Q: What is the target, and where does the minibinder sit? These are the sequences.

Target: MRKYYYFRDKQGYFKLAYTPEGKRVIVRTWNKRQAYRTSSKWLIKHMVSKWLVGYYYWVEEGAVD

Starting binder: GLSDREKAEQVADMVIEFIYDDYPDAKVKITAYRLSKRDDGDNVMLITLEVTDKGKTKTLIIRNEMDDKGNLILNTVDIVN

Co-folded model of the target and the binder:
């Protein structure tokens, strides 16, 4: 029904996290439940152009409930 | 840890930053937030934003998941309306 999109590379799915200093970082996880996902193409556009600049990755369509 | 208000603001800041990229003159206001329990046991936070740009107002509803301890899973921010 609802399709979610994930970002990933060979090391895993991208997860958004904060350092103790409050900086946004990308970490990898194989746990899709913990990985960033969105159904919004608008959010995908901004993630690509802002937070994911400089990363190598591809977008994977995830399973929906 | 963060209060529910602070959690809502942290989630909303992601989306607000992106709104200002597209609409630098917009006014954005958090008008509500609440916790909602899912049937499968997961908790979600629903946050309502009003975005006013050039005299037009739109409402966005942001969904974000929390773990069983009430911590934000920030990597699940989504727009659901």
């Amino acid at each position: 029904m609802r399709k979610y999109y994930y970002f990933r590379d060979k090391q895993g799915y991208f997860k958004l996290a904060y350092t103790p200093e409050g900086k946004r970082v990308i970490v990898r996880t194989w746990n899709k439940r913990q990985a960033y996902r969105t159904s919004s193409k608008w959010l995908i556009k901004h993630m690509v152009s802002k937070w994911l600049v400089g990363y190598y990755y591809w977008v994977e369509e995830g399973a929906v409930d | 840890g963060l209060s529910d208000r602070e959690k809502a603001e942290q989630v909303a800041d992601m989306v607000i930053e992106f709104i200002y990229d597209d609409y630098p003159d917009a006014k954005v206001k958090i008008t509500a937030y609440r916790l909602s329990k899912r049937d499968d046991g997961d908790n979600v936070m629903l946050i309502t934003l009003e975005v006013t740009d050039k005299g037009k107002t739109k409402t966005l509803i942001i969904r974000n998941e929390m773990d069983d301890k009430g911590n934000l899973i920030l990597n699940t921010v989504d727009i659901v309306n």

A: It is a phage protein from Bacilli, possibly one domain of it. Its site includes a helical face bearing W42, L43, H46, K50 and W51, and a loop from A35 to S40. All structures and binding outcomes here are computed rather than measured. Each design edits the parent sequence, the best one so far.

Q: Take L60I/V77T. L60 has no stable target contact, and V77 grazes target Y36, R37, T38 and L43. True or false: this design binds less tightly than the start.

A: False; it is predicted to bind more tightly and becomes the parent sequence. T77 makes a backbone hydrogen bond to target Y36, and binder E17 gains contacts with K50 and W51. The loop may sit better, though I60 could contribute without touching the target.

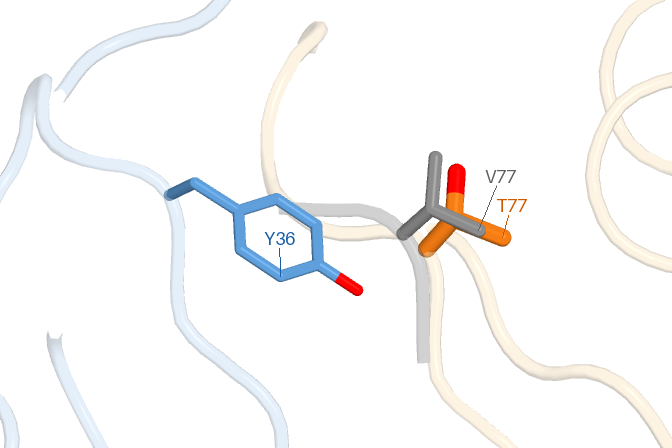
V77T beside target Y36, with the old side chain gray, the new one orange and the target blue. In every panel, a dashed line is a polar contact in that particular model; a bond that most other predictions lack is treated as absent in the text.

Q: V15 rests on target W42, N75 on K15, L16, A35 and Y36, and D78 hydrogen-bonds to T38, S39 and S40. How does V15N/N75Y/D78I stack up against the parent sequence?

A: Far behind in predicted binding, with no reliable pose. Isoleucine cannot replace aspartate's side-chain hydrogen bonds, but any of these edits could be responsible.

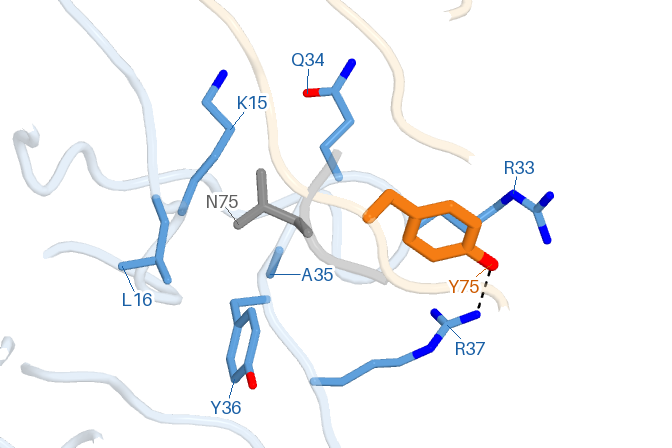
N75Y with target K15, L16, Y36 and R37.

Q: E17 contacts target K50 and W51, R63 lies near the like-charged R2, and E65 pairs with R37. Does E17R/R63L/E65Y leave binding intact?

A: No, modelled binding is badly impaired. R17 and L63 have no lasting contacts, and Y65 only brushes target Y4. Losing the salt bridges to K50 and R37 probably hurts.

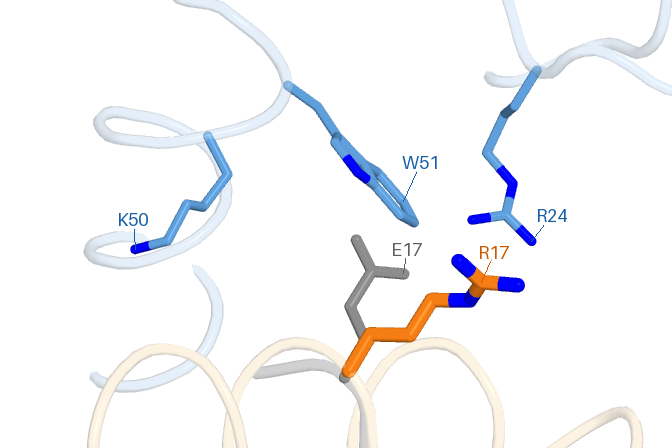
E17R with target R24, K50 and W51.

Q: D21 forms a salt bridge with target K50, and I79 lies against W42 and L43. Does D21E/I79V impair binding?

A: Yes, severely, in the prediction. E21 keeps the bridge and reaches target H46, but V79 loses its contacts and binder N75 loses its bond to L16. The longer acid may shift the binder's seating.

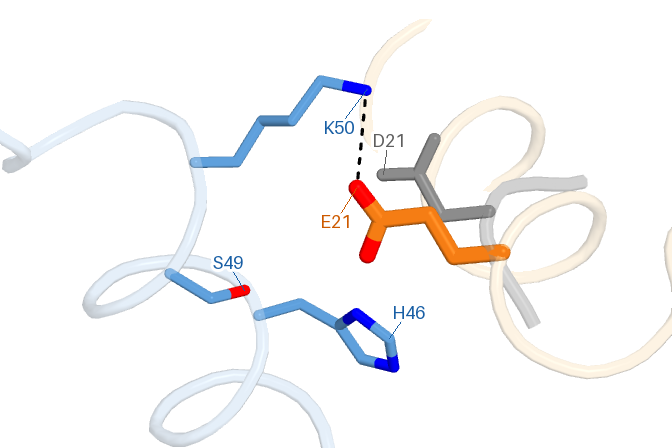
D21E with target H46, S49 and K50.

Q: M14 touches target Y36, M47 and W51, V15 touches W42, and R63 sits near R2. Does M14F/V15L/R63E bind less or more avidly than the parent sequence?

A: More avidly, by prediction, so these edits carry forward. F14 meets target L16, Y36 and W51, L15 keeps W42, and E63 pairs with R2. Binder R38 also gains a hydrogen bond to target Y4. Replacing repulsion with attraction plausibly helps, though that edit is not isolated.

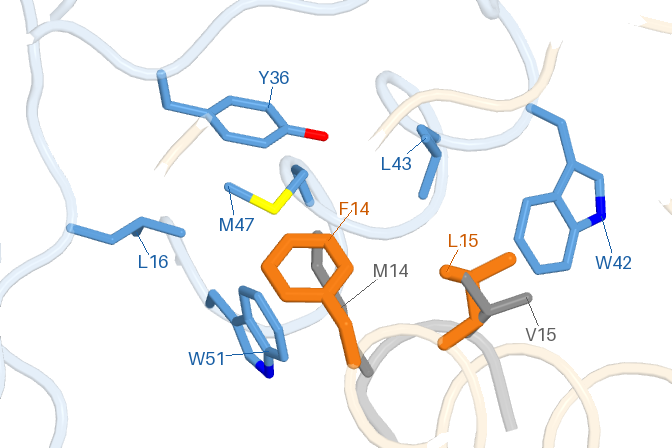
M14F/V15L with target L16, Y36, W42 and W51.

Q: N75 nestles against target K15, L16, A35 and Y36, and I79 against W42 and L43. True or false: N75D/I79L binds less tightly than the parent sequence.

A: True, it is expected to bind far less tightly. D75 keeps the backbone bonds but loses target K15 and A35. L79 adds S40, while binder L15 shifts from W42 to L43. A charge may be unwelcome in the snug position 75.

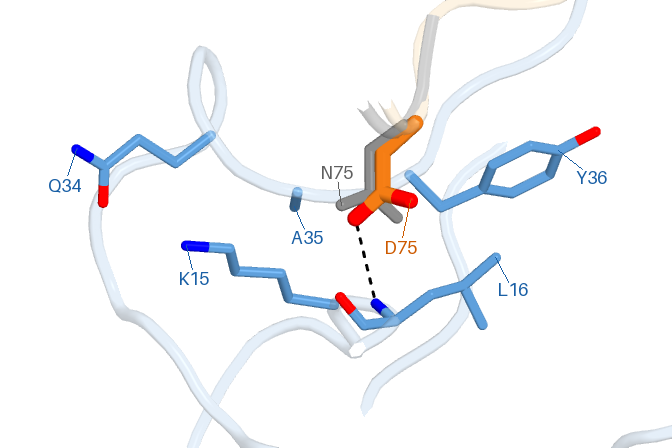
N75D with target K15, L16, A35 and Y36.

Q: F18 touches target W42, L43, H46, M47, K50 and W51, while N75 bonds to the backbone of L16 and R37. How does F18H/N75D compare?

A: Its computed binding falls far behind, and no dependable pose emerges. Smaller, polar histidine probably fills that largely hydrophobic pocket poorly, although N75D is also suspect.

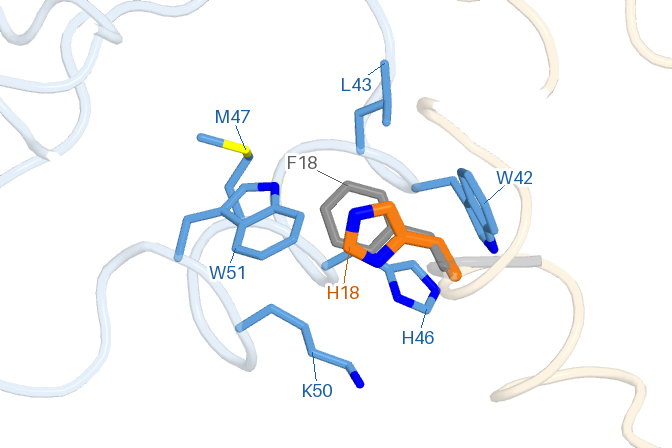
F18H among target W42, L43, H46, M47, K50 and W51.

Q: Binder D42 skims target R33, and E65 pairs with R37. Does D42E/E65V preserve binding?

A: No, predicted binding drops sharply. Neither new residue holds a target contact. Since D42 contributes little contact, the lost R37 salt bridge is the likelier cause.

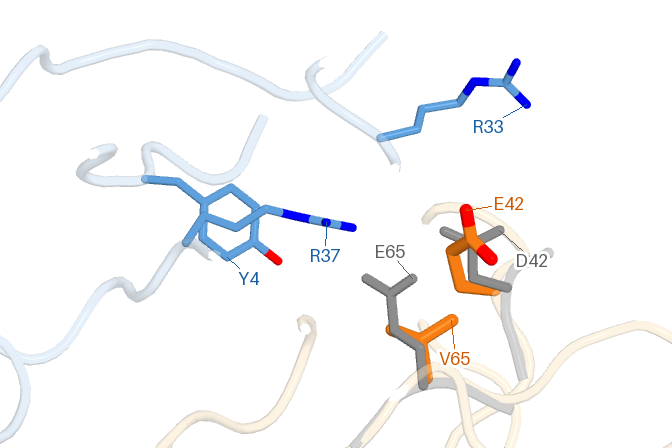
D42E/E65V with target Y4, R33 and R37.

Q: Binder L15 and I79 both touch target W42, and D78 bonds to T38 and S39. Does L15Q/D78A/I79R impair binding?

A: Yes, greatly, according to the prediction, which leaves the pose uncertain. Removing hydrophobic cover and hydrogen bonds together is presumably too costly.

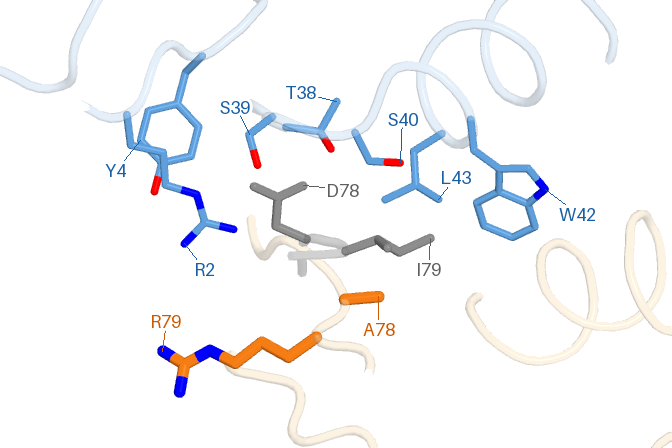
D78A/I79R with target T38, S39, W42 and L43.

Q: F14 lies against target L16, Y36 and W51, while L74 has no persistent contact. Does F14M/L74P bind less or more avidly?

A: More avidly, as modelled, and it becomes the parent sequence. M14 touches only target W51, P74 makes no stable contact, and binder L15 leaves W42, so contacts do not explain the gain. Proline might stiffen the binder's loop.

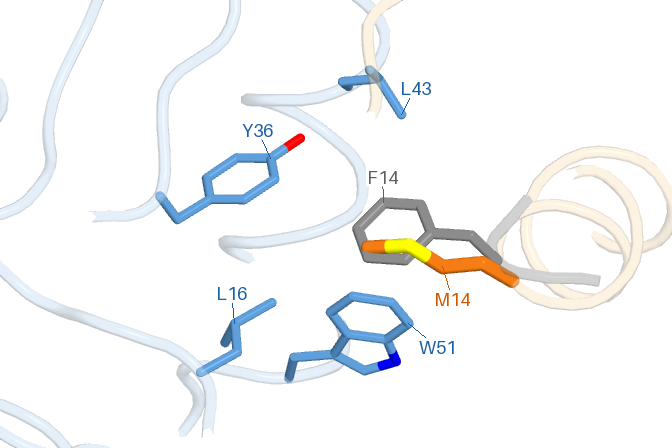
F14M with target L16, Y36, L43 and W51.

Q: Binder L15 now rests on target L43, and V80 grazes R2. True or false: L15F/V80R binds less tightly than the parent sequence.

A: True, predicted binding is much weaker. F15 reaches target W42 and L43, and R80 finds no partner. Binder T77 loses its Y36 bond and I79 loses L43, suggesting that the bulky ring displaces the loop.

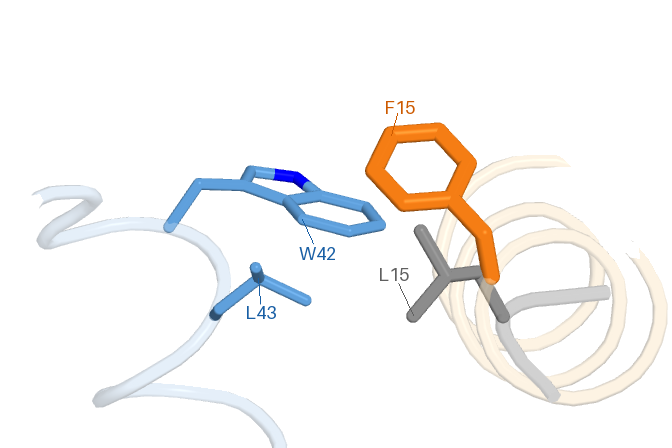
L15F with target W42 and L43.

Q: E63 pairs with target R2, and D78 bonds to T38 and S39. How does E63D/D78E stack up?

A: Far behind on computed binding. D63 loses the salt bridge. E78 keeps its hydrogen bonds, but binder N75 loses its backbone bond to target R37, and binder R38 loses R2 and Y4. Extra length at 78 may push the loop out of register.

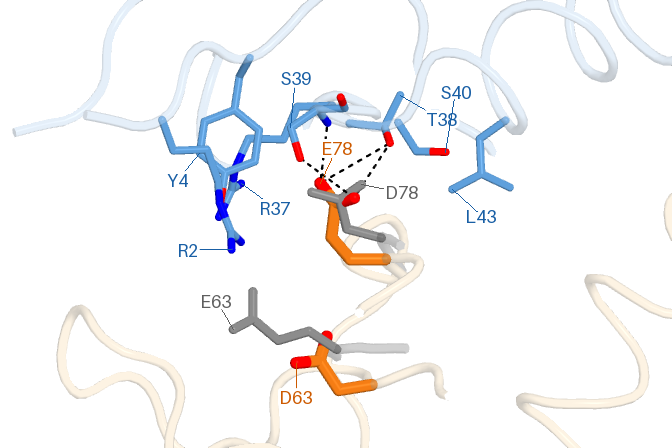
E63D/D78E with target R2, R37, T38 and S39.

Q: With E63 bridging to target R2 and I79 against W42 and L43, does E63M/I79Q leave binding intact?

A: Yes, predicted binding is essentially untouched, and the parent sequence stays. M63 loses target R2, but binder D40 pairs with it, perhaps compensating. Q79 keeps the packing and hydrogen-bonds to target S40.

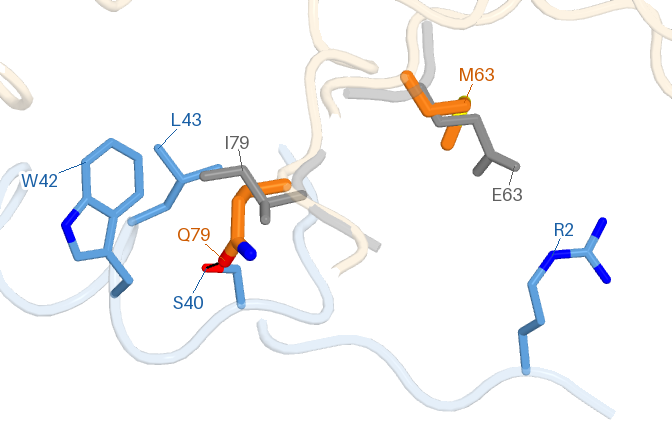
E63M/I79Q with target R2, S40, W42 and L43.

Q: D21 and E63 pair with target K50 and R2, and N75 bonds to L16 and R37. Does D21E/E63D/N75V impair binding?

A: Yes, modelled binding is far weaker, with no trustworthy pose. Valine lacks asparagine's hydrogen-bonding amide, but both other edits also appear in much weaker designs, so the cause is unresolved.

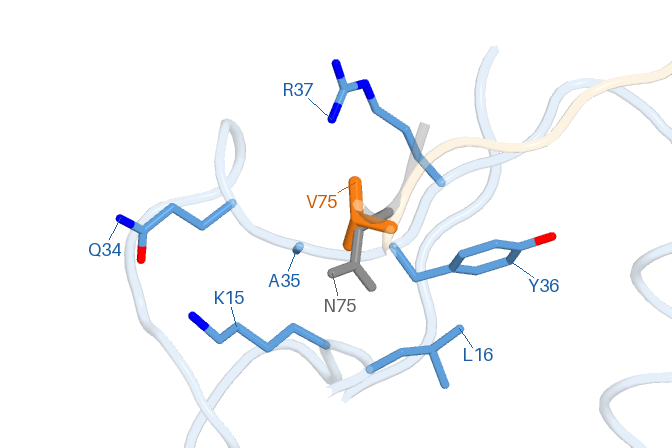
N75V with target K15, L16, Y36 and R37.

Q: F18 sits amid the target's helical face, and D78 bonds to target T38 and S39. Does F18I/D78L bind less or more avidly?

A: Far less avidly, by prediction, and its placement is uncertain. Losing the aromatic ring, the acid's hydrogen bonds, or both could explain it.

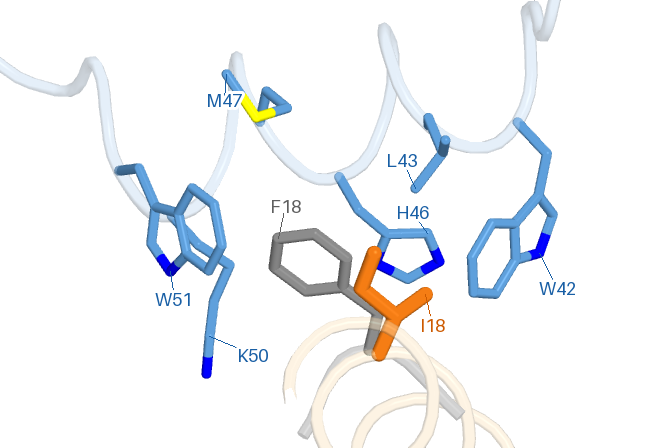
F18I, laid onto the parent sequence's pose, with target W42, H46, M47 and W51.

Q: E63 again pairs with target R2, and I79 touches W42 and L43. True or false: E63Y/I79V binds less tightly than the parent sequence.

A: False; expected binding is roughly equal, and the parent sequence stays. Y63 brushes target Y4 and S39, binder D40 takes over R2, and V79 meets S40, W42 and L43. Valine's tolerance here points toward D21E as the problem in D21E/I79V, though the backgrounds differ.

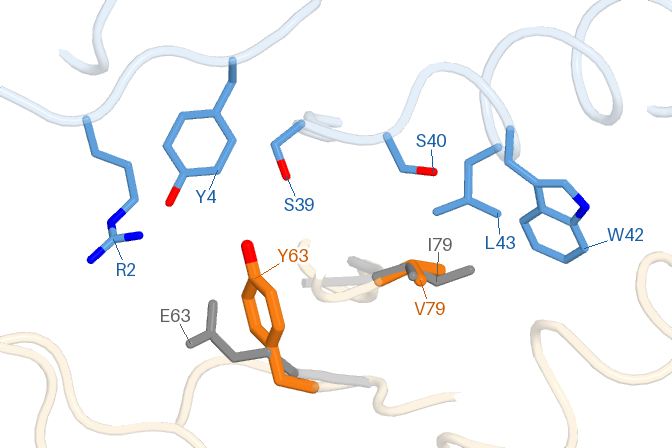
E63Y/I79V with target R2, Y4, S39, S40, W42 and L43.

Q: Which design is best overall?

A: The one carrying V15L/L60I/R63E/L74P/V77T, with methionine restored at 14. It is predicted to bind far better than the start, through a confidently modelled interface.

Its sequence: GLSDREKAEQVADMLIEFIYDDYPDAKVKITAYRLSKRDDGDNVMLITLEVTDKGKTKTIIIENEMDDKGNLIPNTTDIVN

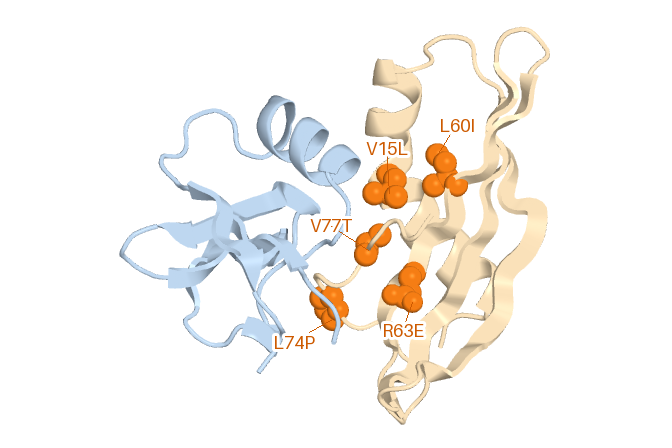
The whole final complex, target pale blue and binder pale orange, with side chains that differ from the start as orange spheres.

Q: What does this target want from a binder?

A: The predictions favor a binder helix that sets aromatic F18 into the target's helical face, flanked by hydrophobic M14, L15 and I19. They favor acids around it: E17 and D21 for target K50, D22 for W42 and H46, and, from a strand, E65 for R37. In the binder's loop, N75, T77 and D78 supply hydrogen bonds along target Y36 to S39, while I79 covers W42 and L43.

Binder positions 63 and 79 have some latitude, accepting methionine with glutamine or tyrosine with valine. Because the edits come in groups, individual effects remain inferences. Still, the predictions disfavor positive charge facing the target's basic residues, polar or aromatic residues at 15, longer acids at 21 or 78, and replacing F18, E65, N75 or D78.